Interviewer: The target is a VOC family protein from Leclercia.

Target sequence: MKKTDCHGCAFRIESQTVPQAHVSLGGVRAGESSFLKENKMMAVTTGVQHIGLAVSKLEESAAFFTRILGWEEVKRREDYPAIFVRDNALTITLWKTQTDDPVEFNRKTNVGLHHLALRVENKADLFQLLEVLKANQIEIEFEPTVIREGPSMHMMCYDPSGIRIEFYYPGQG

Starting minibinder: SEALVARAVAAVLPLAVADGSDEPEGYRVPPDDEDGDDEDPDRPRLIVIAQRDGGAYYASIAAWSRSEGRWRRRRVRLPPPQ

This is the structural model for those sequences.
């Protein structure tokens, strides 16, 4: 059987379509002019240093961030064990649960994390990520859908340890 | 390979142009039978999503890197359709 270079399957991506009143350049707070801005740091904290997650499947959860999302492993502890992963801005520290029978993630019964939302800057990147998640048998709660009237879109999945992960496209600014 | 990416883009760009909306159009390149992917024989080698954004067309590209064991990504601006 002869292989051709273009044996890929074209497919149409269907998201919920809503009429949208979109304000592209006004989405960022422009009242903070860069050349006239005073430093008005009202909060004592200046950002997130890292987020620690307890995970039951340490290597698989780390691979979700590195192999699928393209994050880098930046540190590993053998004694806990733990794996630290990072994108451009955020460090997530993954810590293996200390029992073979951990309490499962459950946003409705457990105090703690309801979900973690990660920003995706382009609509095409959100749908490309959907296809990568499917190709890696990630459990998808729902596929990309418009939030209210848009233009924001999001999807929801679970990492290999069952932690609820949102990918959020805010829309053209 | 770059030739494979170019062919995938050529396959999806006309579909995105013909649609005339902001909705993305996707294209998958299946694994090569001779590559022998032990982890997932059905894993696509390449995923390309084309989208119109701000009057121009872009491709969001994910390619599986066998040597690194990970998805590698890039975003490229596409030339205007012919």
């Amino acid at each position: 059987m002869k292989k051709t270079d273009c044996h890929g399957c074209a497919f149409r991506i269907e998201s919920q379509t809503v009429p949208q009143a979109h304000v592209s350049l006004g989405g960022v707070r422009a009242g903070e002019s860069s050349f006239l801005k005073e430093n008005k740091m009202m909060a004592v904290t200046t950002g997130v240093q890292h987020i620690g997650l307890a995970v039951s499947k340490l290597e698989e959860s780390a691979a979700f961030f590195t192999r699928i999302l393209g994050w880098e492993e930046v540190k590993r502890r053998e004694d806990y064990p733990a794996i630290f992963v990072r994108d451009n801005a955020l460090t997530i520290t993954l810590w293996k649960t200390q029992t073979d029978d951990p309490v499962e993630f459950n946003r409705k019964t457990n105090v703690g994390l309801h979900h973690l939302a990660l920003r995706v800057e382009n609509k095409a990147d959100l749908f490309q990520l959907l296809e990568v998640l499917k190709a890696n048998q990630i459990e998808i709660e729902f596929e990309p859908t418009v939030i209210r009237e848009g233009p924001s879109m999001h999807m929801m999945c679970y990492d290999p340890s069952g932690i609820r992960i949102e990918f959020y496209y805010p829309g053209q600014g | 390979s770059e030739a494979l990416v170019a062919r995938a883009v050529a396959a999806v760009l006309p579909l995105a142009v013909a649609d005339g909306s902001d909705e993305p159009e996707g294209y998958r390149v299946p694994p090569d039978d001779e590559d022998g992917d032990d982890e997932d024989p059905d894993r696509p080698r390449l995923i390309v999503i084309a989208q119109r954004d701000g009057g121009a067309y872009y491709a969001s590209i994910a390619a599986w890197s066998r040597s690194e064991g990970r998805w590698r990504r890039r975003r490229v601006r596409l030339p205007p359709p012919q």

All structures and binding effects here are computed estimates, untested by experiment.

The first round changes the binder's R to E at position 7 and A to S at position 62. What happens?

Designer: Predicted affinity falls sharply, and no reliable pose remains. The binder's helical R7 has no steady contact, while its strand residue A62 rests against target Q128. A polar hydroxyl may fit poorly there, but the edits aren't separated.

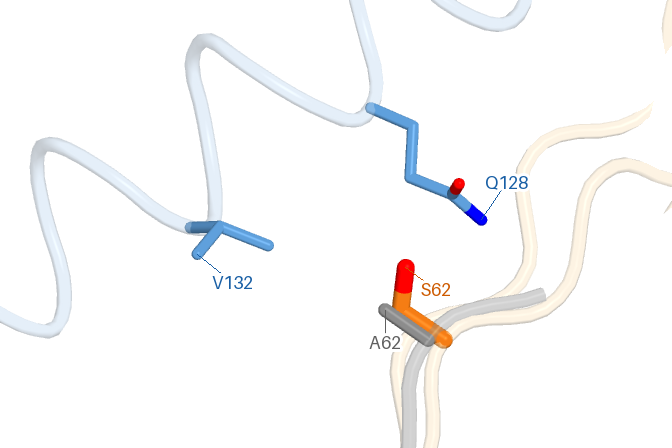
A to S at position 62 near target Q128 and V132, with the old side chain gray, the new one orange and target residues blue. Here and below, any dashes link polar atoms that lie close in one sampled model; a bond that most other predictions lack is treated as absent in the text.

Interviewer: What about R to S at position 28, I to K at 49 and R to Q at 73?

Designer: They are predicted to be very damaging, leaving the placement uncertain. In the parent sequence, R28 forms a salt bridge with target E131, I49 nestles against target F11, I13 and F127, and R73 hydrogen-bonds to target Q128. Putting a charge into that hydrophobic patch could be especially costly.

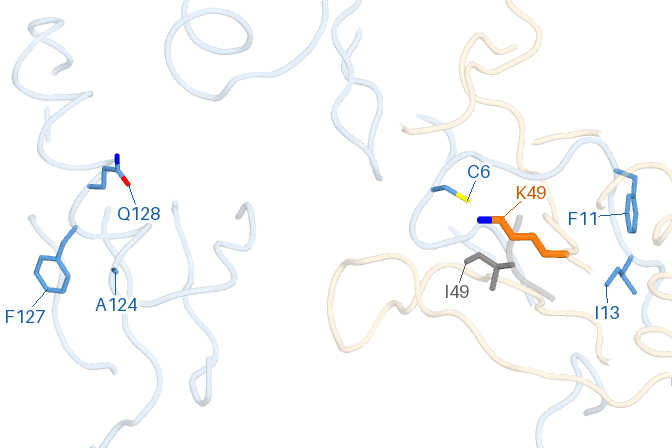
I to K at position 49, with target F11, I13, A124, F127 and Q128.

Interviewer: Next come E to L at position 23, R to H at 28 and R to D at 73.

Designer: These are predicted to impair binding severely, with no dependable pose. The binder's E23 only grazes the target. Histidine probably cannot maintain the salt bridge to target E131, and aspartate cannot replace arginine as a hydrogen-bond donor to the backbone of target I68.

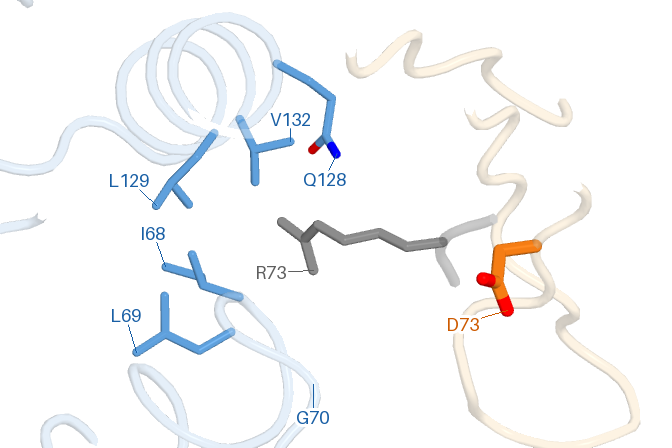
R to D at position 73, overlaid on the parent's pose, with target I68, Q128 and V132.

Interviewer: And E to Q at position 25, Y to R at 27 and R to V at 70?

Designer: Predicted affinity falls steeply, and the docking becomes unclear. The binder's E25 pairs with target R12, its Y27 lies along target G8 to A10, and its R70 pairs with target E72. Both charge pairs and the aromatic ring disappear together, so blame can't be assigned.

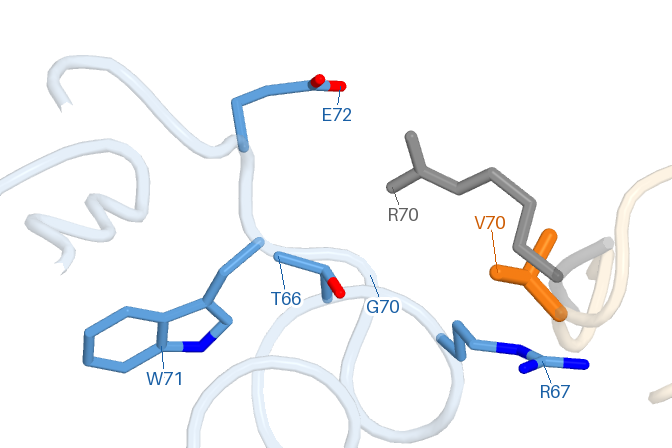
R to V at position 70, overlaid on the parent's pose, with target R67, G70, W71 and E72.

Interviewer: How do D to W at position 33 and R to L at 70 fare?

Designer: They are predicted to be very harmful, yielding no trustworthy complex. The binder's loop residue D33 has no regular partner, so suspicion falls on position 70. Leucine can reproduce neither arginine's salt bridge nor its hydrogen bonds to the backbone of target G70 and W71.

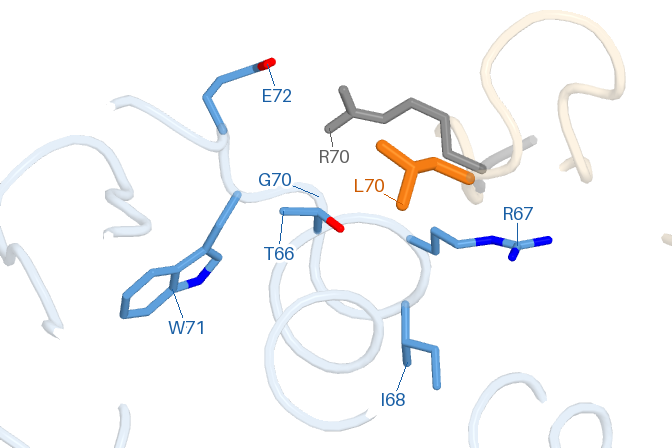
R to L at position 70, overlaid on the parent's pose, with target R67, G70, W71 and E72.

Interviewer: Take E to Y at position 23 and G to T at 26.

Designer: Predicted affinity drops heavily, and the pose is unresolved. The binder's E23 is a peripheral loop residue, but its G26 hydrogen-bonds backbone to backbone with target F11. A branched side chain might crowd that close approach.

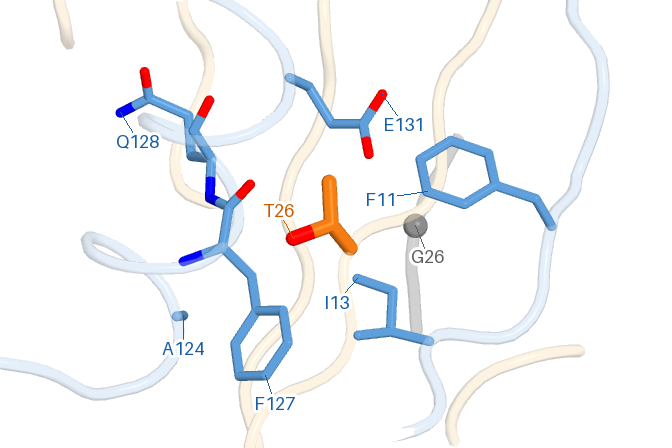
G to T at position 26, overlaid on the parent's pose, with target F11, I13 and F127.

Interviewer: What of A to L at position 11, R to W at 28 and E to M at 34?

Designer: The set is predicted to be highly damaging, without a credible pose. Of these binder residues, only R28 steadily touches the target, at F11 and E131. Tryptophan offers bulk but no positive charge for the glutamate, which may explain the loss.

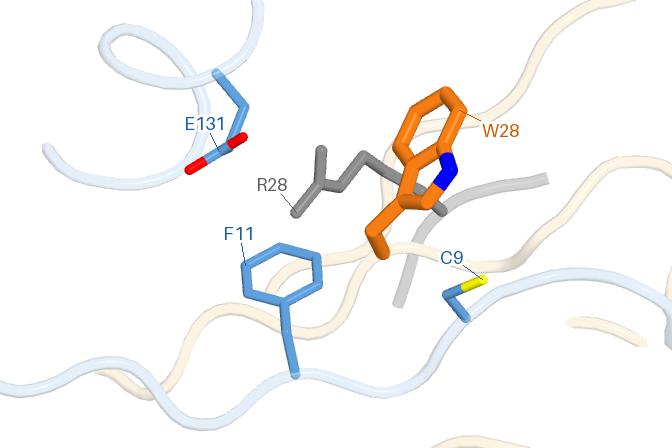
R to W at position 28, overlaid on the parent's pose, with target C9, F11 and E131.

Interviewer: Suppose we change I to A at position 49 and A to T at 62.

Designer: That is predicted to impair binding greatly, and no clear arrangement emerges. Both binder positions face target Q128. Alanine at 49 probably leaves a gap beside target F127, while threonine at 62 may be too bulky.

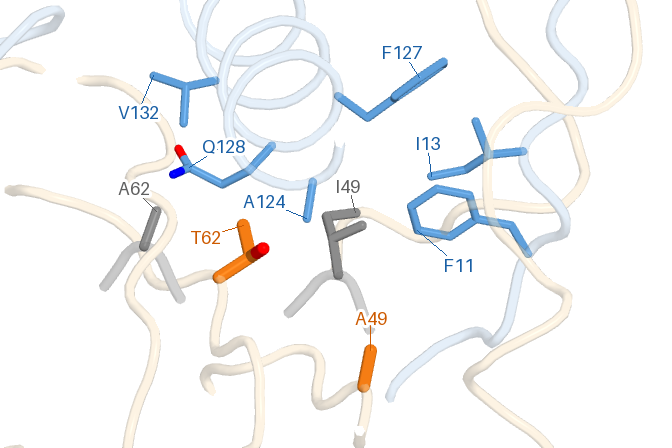
I to A at position 49 and A to T at 62, overlaid on the parent's pose, with target F127, Q128 and V132.

Interviewer: Now G to F at position 26 and D to Q at 32?

Designer: Predicted affinity falls a long way, with the binder's location in doubt. Its D32 sits in a loop without lasting target contact. The likelier cause is the large ring at 26, where glycine lets the backbone meet target F11.

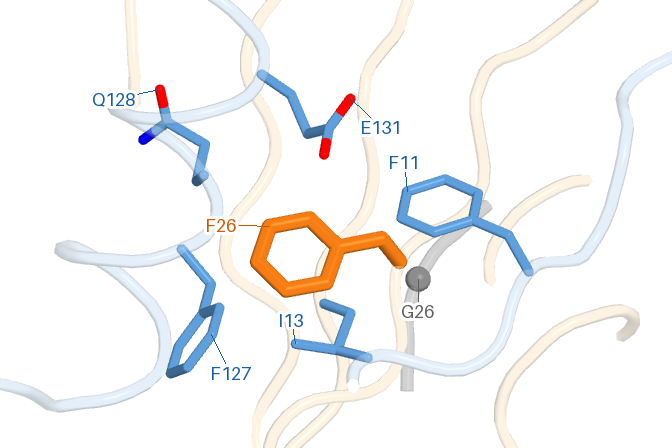
G to F at position 26, overlaid on the parent's pose, with target F11, I13 and F127.

Interviewer: How about G to Q at position 26 with V to L at 29?

Designer: This pair is also predicted to be very harmful, giving no firm pose. The binder's V29 merely brushes target G8. Branched, aromatic and flexible polar replacements for its G26 have all fared badly, suggesting little room, though each came with another edit.

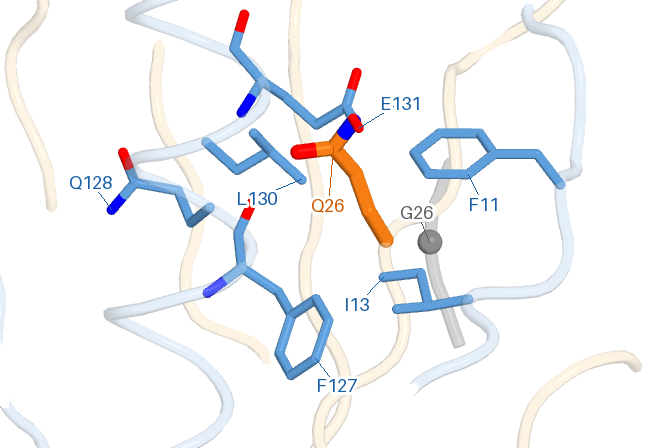
G to Q at position 26, overlaid on the parent's pose, with target F11, F127 and E131.

Interviewer: What follows from S to Q at position 60 and W to H at 71?

Designer: A large fall in predicted affinity, and an unreliable pose. The binder's S60 hydrogen-bonds to target D125 and Q128, a spacing glutamine may overshoot. Its W71 leans on target V132 and makes a backbone hydrogen bond with target R67. Histidine could keep that bond but offers less hydrophobic surface.

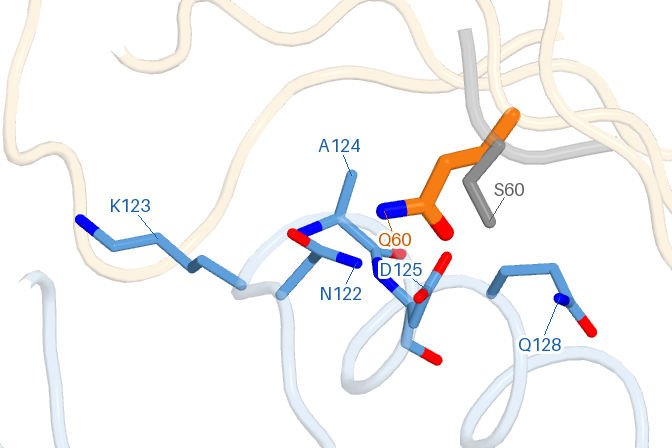
S to Q at position 60, overlaid on the parent's pose, with target A124, D125 and Q128.

Interviewer: And Y to D at position 27 with I to L at 49?

Designer: They are predicted to be severely damaging, leaving no convincing complex. Aspartate removes the ring lying along target G8 to A10. Leucine stays hydrophobic but branches differently, which could alter the fit against target F127.

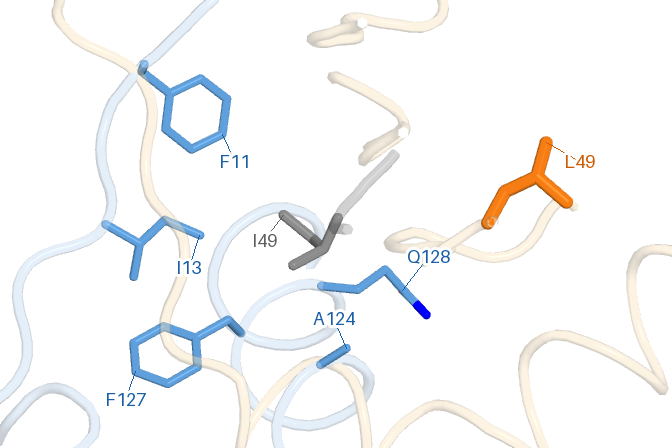
I to L at position 49, overlaid on the parent's pose, with target F11, I13 and F127.

Interviewer: The next round has P to R at position 14, G to A at 20 and E to W at 25.

Designer: It is predicted to improve binding, and this becomes the parent sequence. Binder position 25 trades its salt bridge with target R12 for packing against both R12 and F11, plausibly suiting a broad aromatic ring. Positions 14 and 20 make no steady target contact, though they could help the fold. Elsewhere, the binder's S60 settles against target Q128, while its Q51 loses packing with target A124.

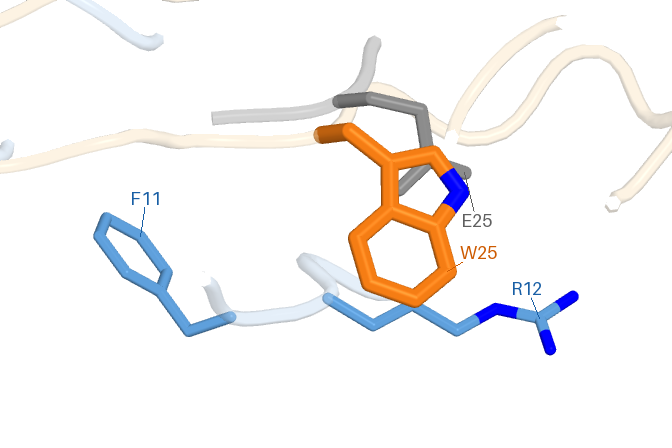
E to W at position 25, with target F11 and R12.

Interviewer: What about L to M at position 4, R to A at 7 and Y to F at 27?

Designer: Predicted affinity falls drastically, and the pose becomes uncertain. The binder's helical L4 and R7 have little or no target contact. Its Y27 hydrogen-bonds to the backbone of target G8; phenylalanine keeps the ring but lacks the hydroxyl, which may matter.

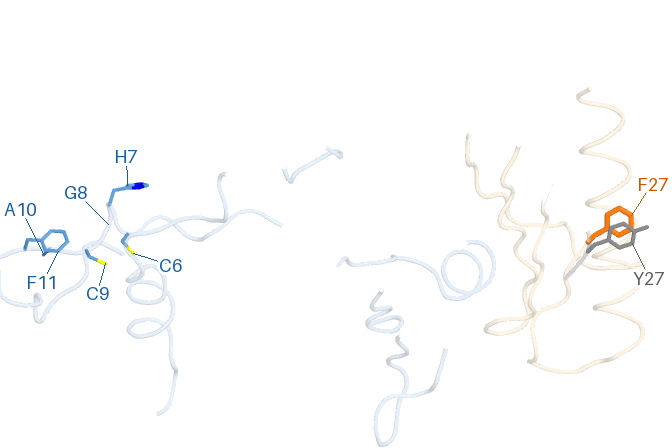
Y to F at position 27, with target G8, C9 and A10.

Interviewer: Then R to E at position 7, this time with A to G at 56?

Designer: The pair is predicted to be strongly advantageous, and both edits carry forward. Neither new residue steadily touches the target, so local contacts don't explain the gain. The pose shifts: the binder's P24 meets target K123, Q51 regains target A124 and Y58 hydrogen-bonds to target N122, while R70 and R75 lose some packing. This hints that S62 was the first round's problem, although the parent sequence differed.

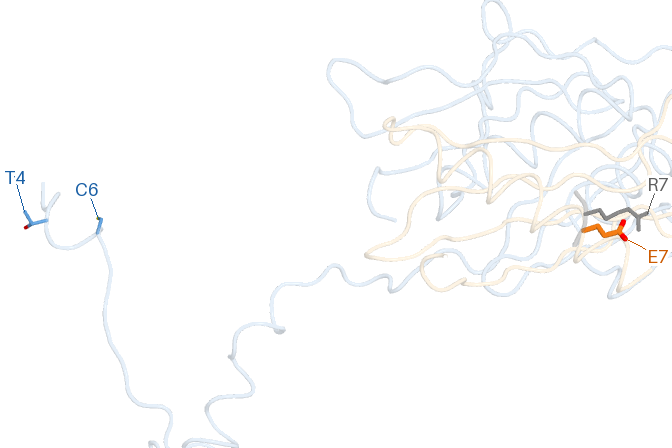
R to E at position 7, with target T4 and C6.

Interviewer: How do R to N at position 28 and R to M at 70 compare?

Designer: They are predicted to be very harmful, with no well-defined pose. In the parent sequence these arginines pair with target E131 and E72, respectively. Neutral replacements cannot form those salt bridges, consistent with the earlier substitutions at both positions.

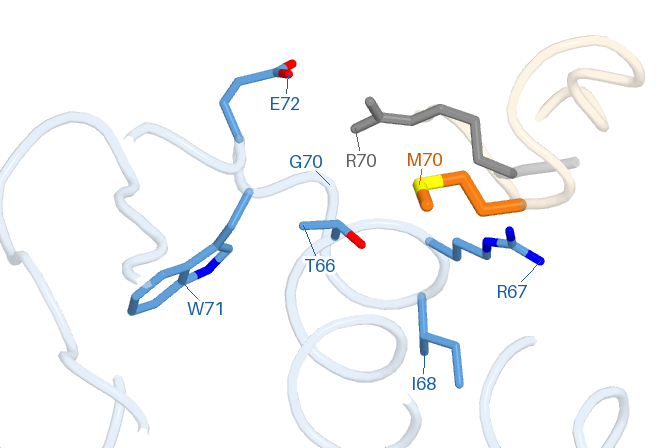
R to M at position 70, overlaid on the parent's pose, with target T66, R67, W71 and E72.

Interviewer: Consider Q to L at position 51 and R to H at 75.

Designer: Predicted affinity rises, and both join the parent sequence. The binder's L51 gives up glutamine's hydrogen bond to the backbone of target A124, but lies against both A124 and K123. Its H75 loses arginine's salt bridge to target D125, and smaller contacts go at binder P24 and R70. Nonpolar packing may outweigh these losses, though neither edit is isolated.

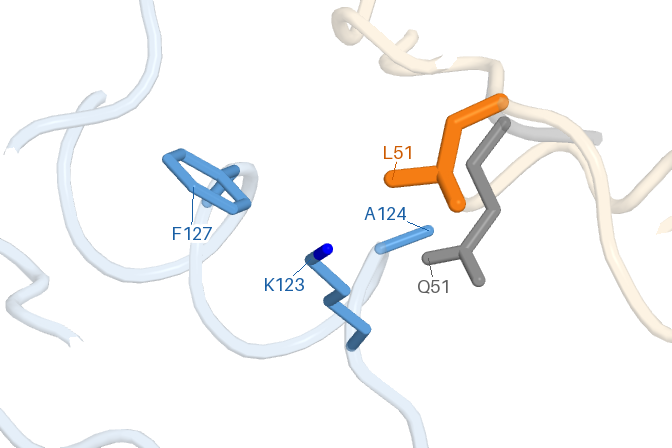
Q to L at position 51, with the old binder overlaid on the new pose, beside target K123, A124 and F127.

Interviewer: And L to N at position 4 with R to K at 73?

Designer: They are predicted to impair binding, so the parent sequence stays. The binder's K73 retains arginine's contacts with target I68 and Q128, and position 4 has no steady contact either way. The contacts don't explain the decline; asparagine might weaken the binder's helix.

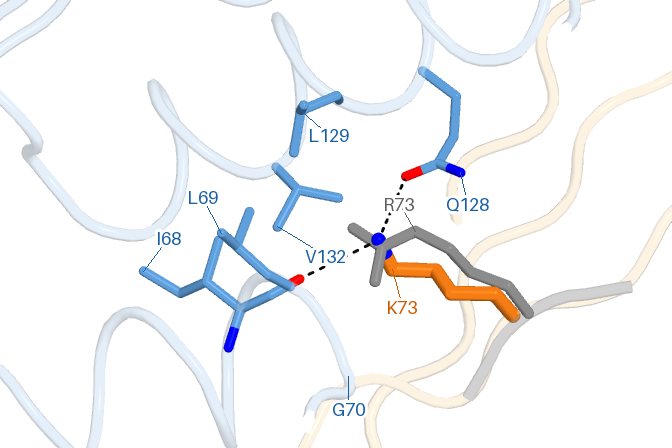
R to K at position 73, with target I68, Q128 and V132.

Interviewer: Which design is best overall?

Designer: The one completed by L51 and H75, which also carries E7, R14, A20, W25 and G56. It has a confidently modeled interface and is predicted to bind far better than the start.

Final sequence: SEALVAEAVAAVLRLAVADASDEPWGYRVPPDDEDGDDEDPDRPRLIVIALRDGGGYYASIAAWSRSEGRWRRRHVRLPPPQ

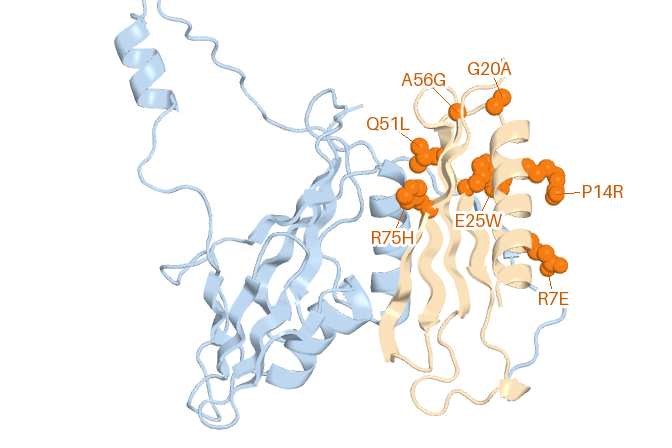
The whole final complex, with the target pale blue, the binder pale orange and side chains changed from the start as orange spheres.

Interviewer: What does this target want from a binder?

Designer: The predictions favor binder strands covering the target helix from K123 to A135, with hydrophobic I47, I49, L51 and W71, small A62, and hydrogen bonds from Y58 and S60 around target D125. They favor arginines at binder positions 28, 70 and 73, reaching target E131, E72 and the I68 backbone, respectively.

Binder W25, G26 and Y27 no longer make steady target contacts in the final model, so their roles are less certain. Since edits always came in groups, the cautions are also inferences: avoid enlarging positions 26, 60 or 62, removing the hydroxyl at 27, shrinking or charging 49, or taking away those arginines' positive charge.